The target was the transcriptional regulator MraZ from an Ignavibacteria bacterium, or possibly one domain of it.

Target sequence: MCLREPSEIIKTHLISEEELAEKFKGFTGSFRYSVDAKNRISIPARLRREISEDLDKRFIILSDTDDKCIKLYPQSVFRNILESISKANPFNPVNAYARRRLLANVYEEEMDGQYRIKLPGELLKKTNINGECLVIGVGDYIEIWNPEEFEKYLKESTDQFQGNFGELLASVMNDTK

The starting binder was a 63-residue minibinder: EPNFDGLSPEFREYLLEYMIKSLGNGYEYLVENGDKMSPEERKKNIEIYEEMKEDIKILIESM

The two are predicted to dock like this:
Amino acid sequence: MCLREPSEIIKTHLISEEELAEKFKGFTGSFRYSVDAKNRISIPARLRREISEDLDKRFIILSDTDDKCIKLYPQSVFRNILESISKANPFNPVNAYARRRLLANVYEEEMDGQYRIKLPGELLKKTNINGECLVIGVGDYIEIWNPEEFEKYLKESTDQFQGNFGELLASVMNDTK
Amino acid sequence: EPNFDGLSPEFREYLLEYMIKSLGNGYEYLVENGDKMSPEERKKNIEIYEEMKEDIKILIESM
């Protein structure tokens, strides 16, 4: 089975390649920043370039399911995620759990005039972030990590797959049929 | 239990519209697939549907 091109996957979506490229190019990069005494963090300039609408200056903030990192979604991106969930089977146990998790403890914060955003103290505690952090662009959203926890996460992932990224990709591609 | 305290009034209005649409989709799913569900599956899905209704009530009360 040949690997499918990313452009073919985009073409089978509701959004064309041209619409996706025109509206939002995605967050990329890894940046070392610090959370200040007021629980604020600067959004890196490279990531700010991708924020073109006033709505997207407001972020939806939550932790991942394992409380390993904080996720920042531009509001338009988060609304699109919710709309996609509403089209899925609402009684699939995974979808029901995801919906309840998203609603249980979700935060909204706006980037200030100095491009800083306040992180909820509860989430900083859960993710063990208390100073230096990594701000990582992950396509549609931004992740914020304790640097030591991120390093541990990468090591555990590498050990699990024995460094064979090719086998991981093949596994994902086979599941898409 | 859902907590909407950290959300703006504007986003709560968006969530209300979203949750009402989700409830409607849930209703359509129950109608279209009711005959194909086991009694246990139907009971579980109805419980989830009732939870969705309760979440909407909680959101409305927060507004």

The site on the target spanned helical residues from Q75 to K87 and A96 to A104, the A88 to F91 loop between them, V106, and strand residues including I60, Y107 and E108. The binder met it with an N-terminal loop and two helices. Binding was never measured, and every structure and outcome here was a computed prediction.

## Variant 1

With Y18->D + N25->E in its first helix, the binder scored below the starting design. Y18 had lain against target L82, E83 and S86. Aspartate formed a hydrogen bond to S86 and a salt bridge to target R99 but gave up that packing, while E25 lost asparagine's bond to the S86 backbone. The new polar contacts apparently did not repay the losses.

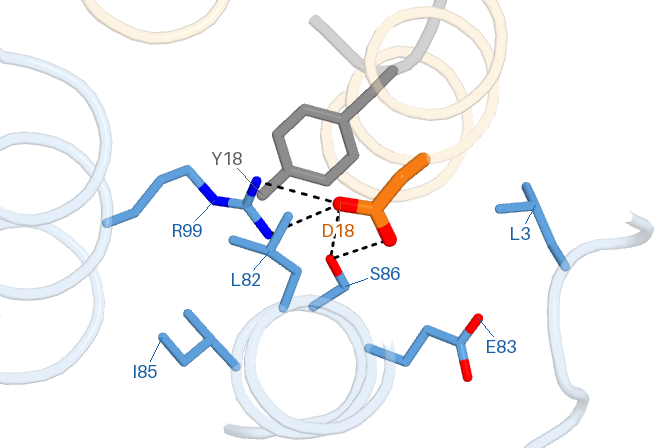
Y18->D near target L82, E83, S86 and R99, with the old side chain gray, the new one orange and target residues blue. Each close-up shows one of several predicted models, with close polar atoms joined by dashes; a bond that most other predictions lack is treated as absent in the text.

## Variant 2

P2->V + L7->E lowered predicted affinity relative to the start. Position 2 made little contact either way, but L7 had packed against target V106 and Y107, a surface poorly suited to a carboxylate. Glutamate only grazed the target, and the backbone hydrogen bonds from binder N3 and G6 disappeared, suggesting a loosened loop.

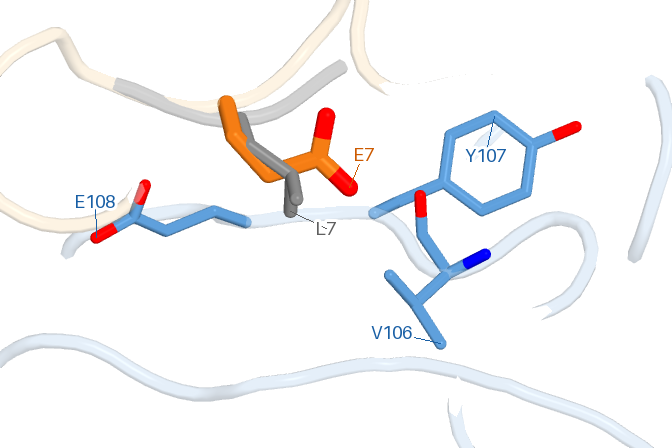
L7->E beside target V106, Y107 and E108.

## Variant 3

F4->M + E51->F also scored below the start. On the second helix, F51 rested against target R100, which glutamate had hardly reached. Methionine, like F4, only brushed target L103, yet the binder loop again lost its backbone bonds to target A104 and E108, which may have outweighed the added packing.

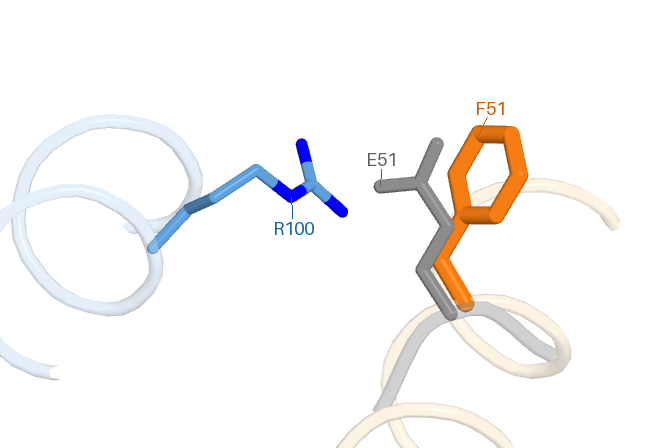
E51->F beside target R100.

## Variant 4

K21->E + Y29->I raised predicted affinity above the start, and both edits were carried forward in the running best. On the first helix, position 21 exchanged a salt bridge with target E83 for a hydrogen bond and packing with S86. I29 kept tyrosine's packing on target N89 and F91 without its hydrogen bond. Binder F4 settled against target L103, and binder F11 and Y14 against L82, so the gain may have come from closer nonpolar contact elsewhere.

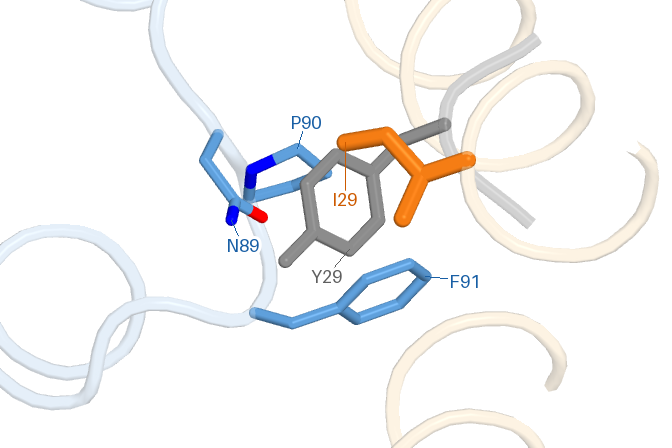
Y29->I beside target N89, P90 and F91.

## Variant 5

Predicted affinity fell below the running best with E51->N + D55->T. Binder D55 had formed salt bridges with target R99 and R100 and touched L103, whereas threonine held no lasting contact. Position 51 stayed peripheral. Removing two negative charges beside a pair of arginines was a likely cost.

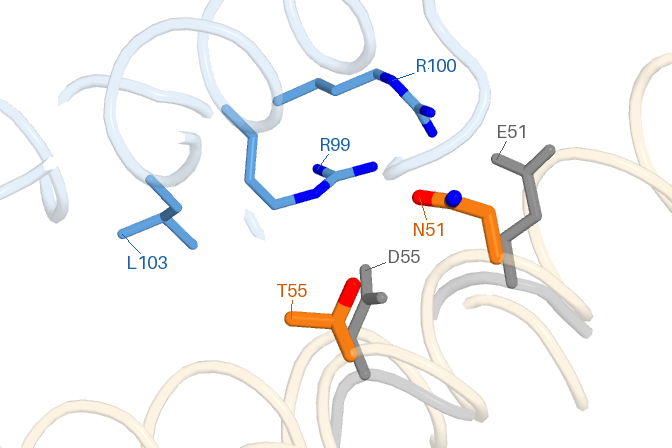
D55->T + E51->N near target R99, R100 and L103.

## Variant 6

Y14->R + D55->P scored below the running best. Binder Y14 had packed on target R79 and L82; arginine lost L82 and put positive charge beside R79. Proline gave up the salt bridges at position 55 and, lacking a backbone NH, may also have strained the second helix.

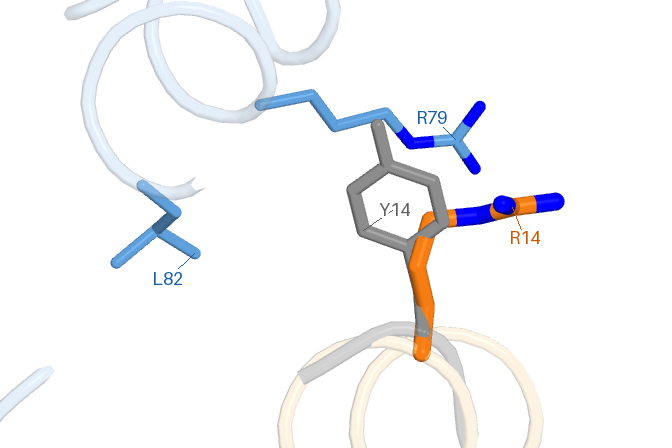
Y14->R beside target R79 and L82.

## Variant 7

S8->G + F11->Y gave a far lower predicted affinity. Glycine kept the backbone hydrogen bond to target E108 but lost the one from serine's side chain. Binder F11 had sat among target I60, Q75, F78, L82 and E108; tyrosine gained R79 but left L82 and E108. A hydroxyl may have fitted this largely nonpolar pocket poorly, though neither edit was tested alone.

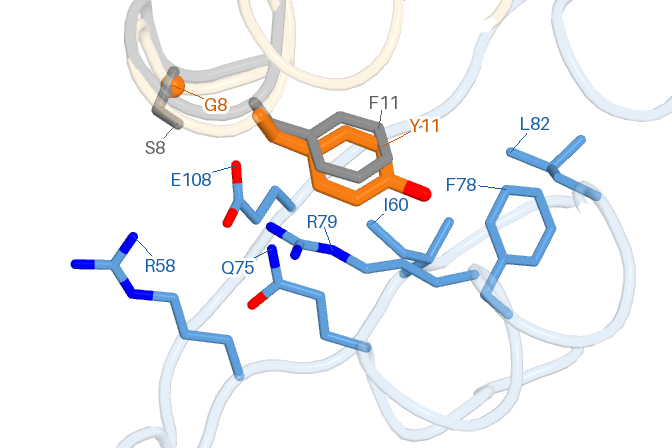
F11->Y + S8->G with target I60, Q75, F78, R79, L82 and E108.

## Variant 8

The binder carrying G6->H + E51->W scored below the running best. H6 preserved the backbone bond to target E108 and added packing on Y107, while W51 leaned on target R100. However, binder F11 and Y14 left target L82, and N3 lost its backbone bond to L103. The larger rings may have gained contact at the expense of the existing fit.

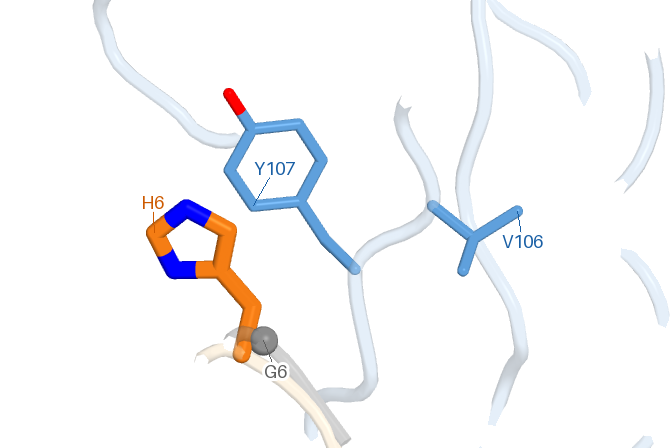
G6->H beside target V106 and Y107.

## Variant 9

For N3->L + L15->Y, predicted affinity was lower. Y15 retained leucine's packing on target L82, reached L103 and donated a hydrogen bond to the L102 backbone. Position 3, though, lost its backbone bond to target L103. Since leucine has the same backbone groups as asparagine, this suggested a shift in the binder loop.

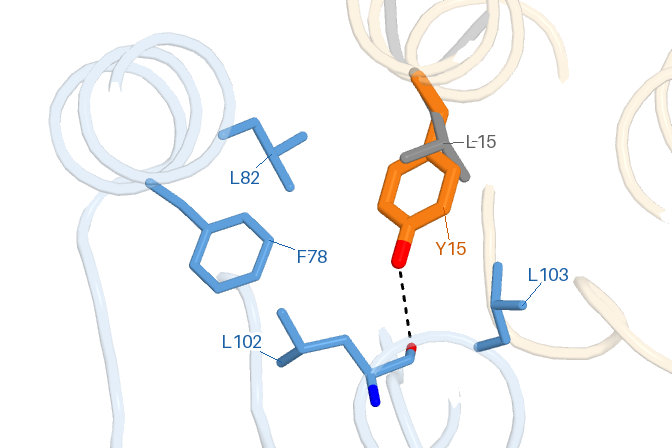
L15->Y near target F78, L82, L102 and L103, with the old binder laid onto the new pose.

## Variant 10

L15->Q + Y49->E scored far below the running best. Glutamine still touched target L82, but offered a polar amide to a hydrocarbon side chain. On the second helix, Y49 had packed against target F91, which glutamate scarcely reached. Both edits removed hydrophobic surface, a plausible cause of the large drop.

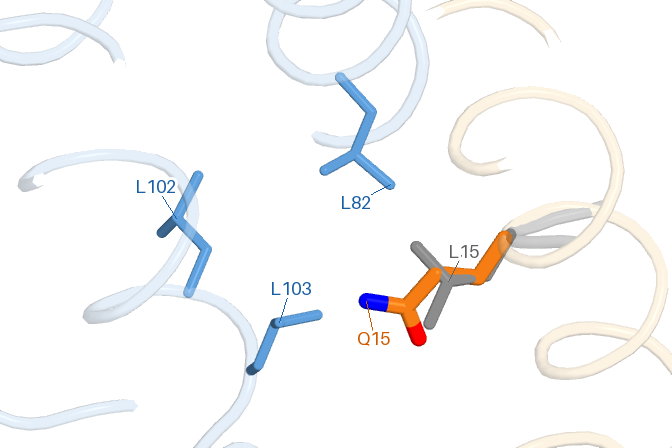
L15->Q near target L82, L102 and L103.

## Variant 11

E21->K + G26->A lowered predicted affinity. Lysine restored the salt bridge with target E83 in place of the S86 contacts, and alanine's methyl group met target P90 and F91. Meanwhile binder F4 left target L103 and F11 left L82, undoing gains from variant 4. That packing may have mattered more than the ion pair.

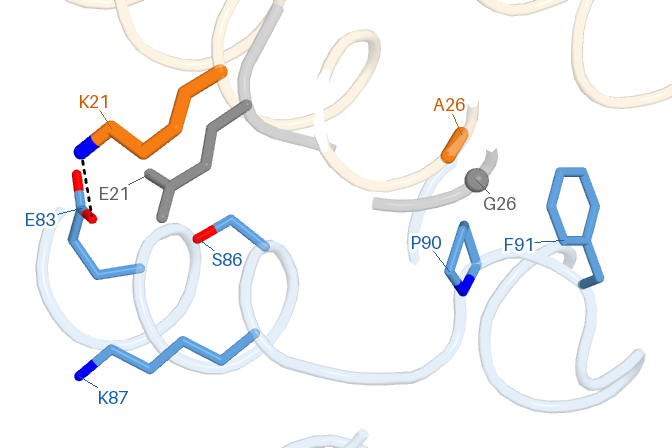
E21->K + G26->A near target E83, S86, P90 and F91.

## Variant 12

Y18->K + S22->H scored above the running best and replaced it, so both edits were kept. Lysine's long chain preserved the packing on target L82, E83 and S86, and its amine added a salt bridge to E83. Where serine had touched only S86, H22 packed on target I85, S86 and P90 and hydrogen-bonded to the backbones of I85 and A88. Together these gains apparently outweighed binder E21 losing its S86 bond and lying near the like-charged E83.

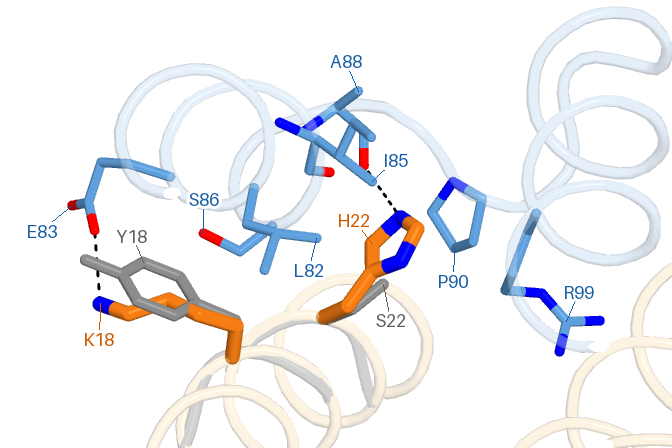
S22->H + Y18->K with target L82, E83, I85, S86, A88 and P90.

## Variant 13

N25->L + D55->E left predicted affinity about the same, and neither edit was kept. Leucine traded a hydrogen bond to the target S86 backbone for packing on K87, A88 and P90. Glutamate retained the salt bridge with target R99 and the L103 contact, consistent with charge mattering more than length at position 55.

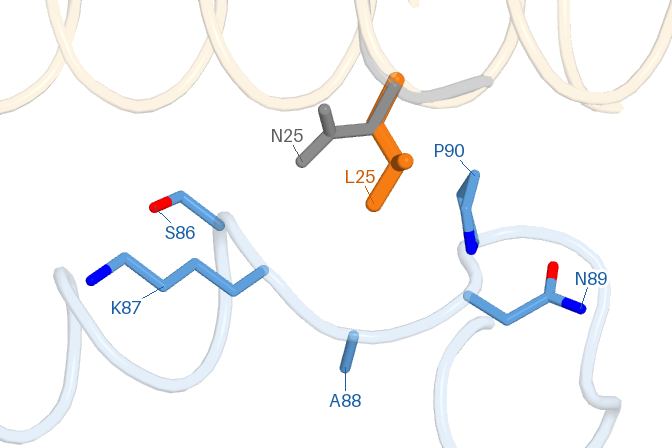
N25->L beside target S86, K87, A88 and P90.

## Variant 14

Predicted affinity was far lower with K18->F + H22->D. Phenylalanine packed on target L82 and S86 but could not pair with E83. Aspartate formed a salt bridge with target R99 while surrendering histidine's packing and backbone bonds. As in variant 1, reaching R99 from the first helix seemed poor compensation.

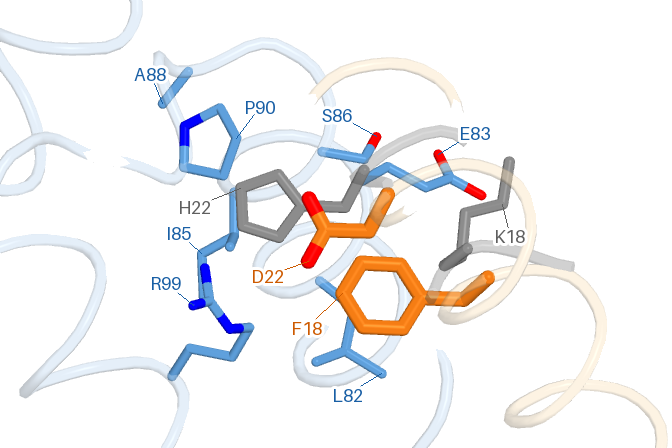
H22->D + K18->F near target L82, E83, I85, S86, A88 and R99.

## Variant 15

H22->V + G26->V scored far below the running best. V22 touched only target S86, and its side chain could not bond to the I85 and A88 backbones. V26 packed on target P90 and F91, but as with alanine in variant 11, binder F11 left target L82. Added bulk at position 26 may have displaced the helix, compounding the loss of histidine.

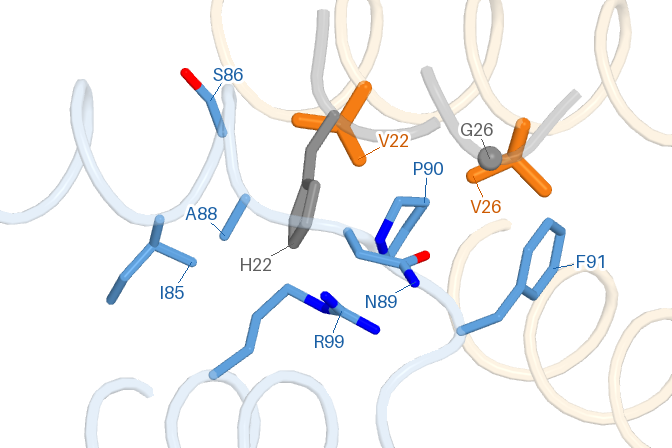
H22->V + G26->V near target I85, S86, A88, P90 and F91.

## Variant 16

L7->F + K18->V gave a lower predicted affinity. F7 kept target V106 and Y107 and reached E108, but neighbouring binder G6 lost its backbone bond to E108. Short, uncharged V18 retained only target L82, losing E83 and S86. Either loss could have contributed.

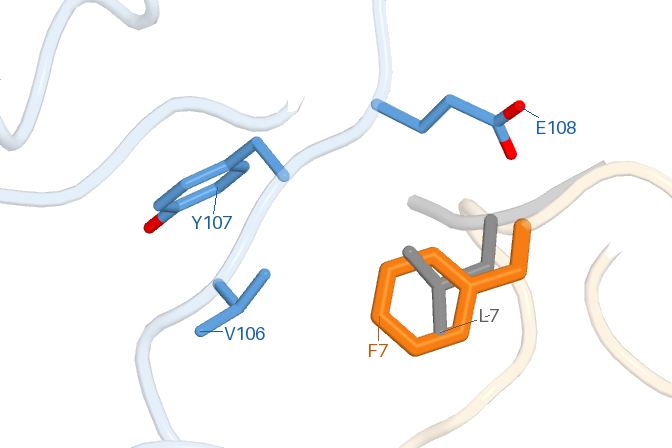
L7->F beside target V106, Y107 and E108.

## Variant 17

With F4->V + L7->Y, the binder scored far below the running best. Valine withdrew from target L103, where F4 had packed. Tyrosine left target Y107, contacting I60, V106 and the L102 backbone instead. Both changes probably disturbed the seating of the binder loop, though the contacts alone did not explain so large a fall.

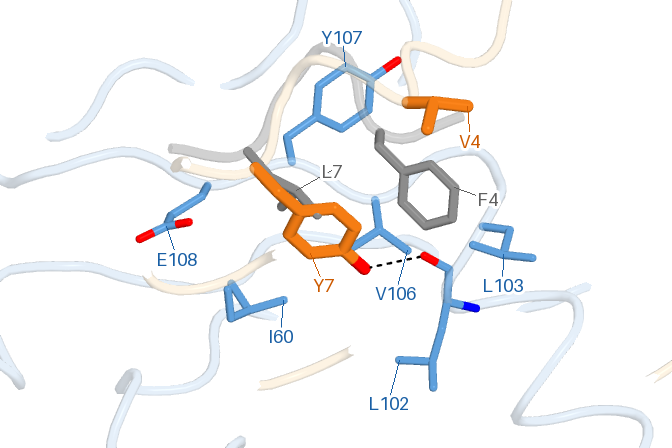
L7->Y + F4->V near target I60, L102, L103, V106 and Y107.

## The final design

The best design was variant 12, carrying Y18->K + K21->E + S22->H + Y29->I. It scored far above the start, and its interface was predicted with confidence.

Final sequence: EPNFDGLSPEFREYLLEKMIEHLGNGYEILVENGDKMSPEERKKNIEIYEEMKEDIKILIESM

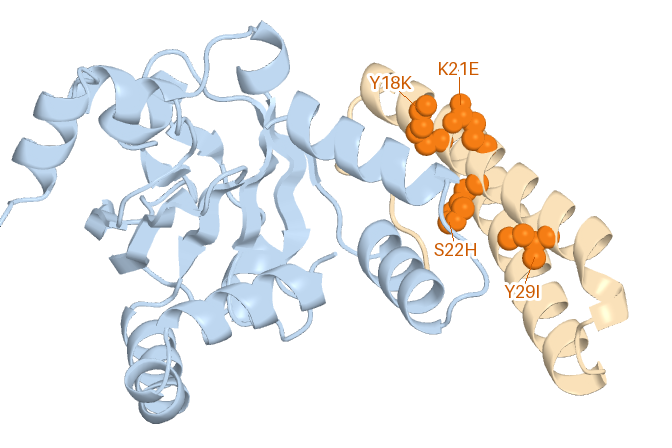
The final complex, with the target pale blue, the binder pale orange and side chains that differ from the start as orange spheres.

## What the target wanted

Because edits came in pairs, preferences at single positions remained inferences. The predictions favored a hydrophobic core of contacts: binder F4 on target L103, L7 on V106 and Y107, F11 in the pocket around I60 and F78, Y14 and L15 on L82, and I29 and Y49 on F91.

Around these, they favored a long, positive side chain at binder position 18 for target E83, histidine at 22 for the I85 and A88 backbones, and either acidic residue at 55 for R99. They also favored E21, a serine at 8 bonding to target E108, and intact backbone bonds from binder N3 and G6.

The changes to avoid were polar or charged replacements at the hydrophobic contacts, positive charge beside target R79, loss of the acid at 55, and extra bulk at binder positions 6, 7, 26 and 51, where new contacts came with losses elsewhere.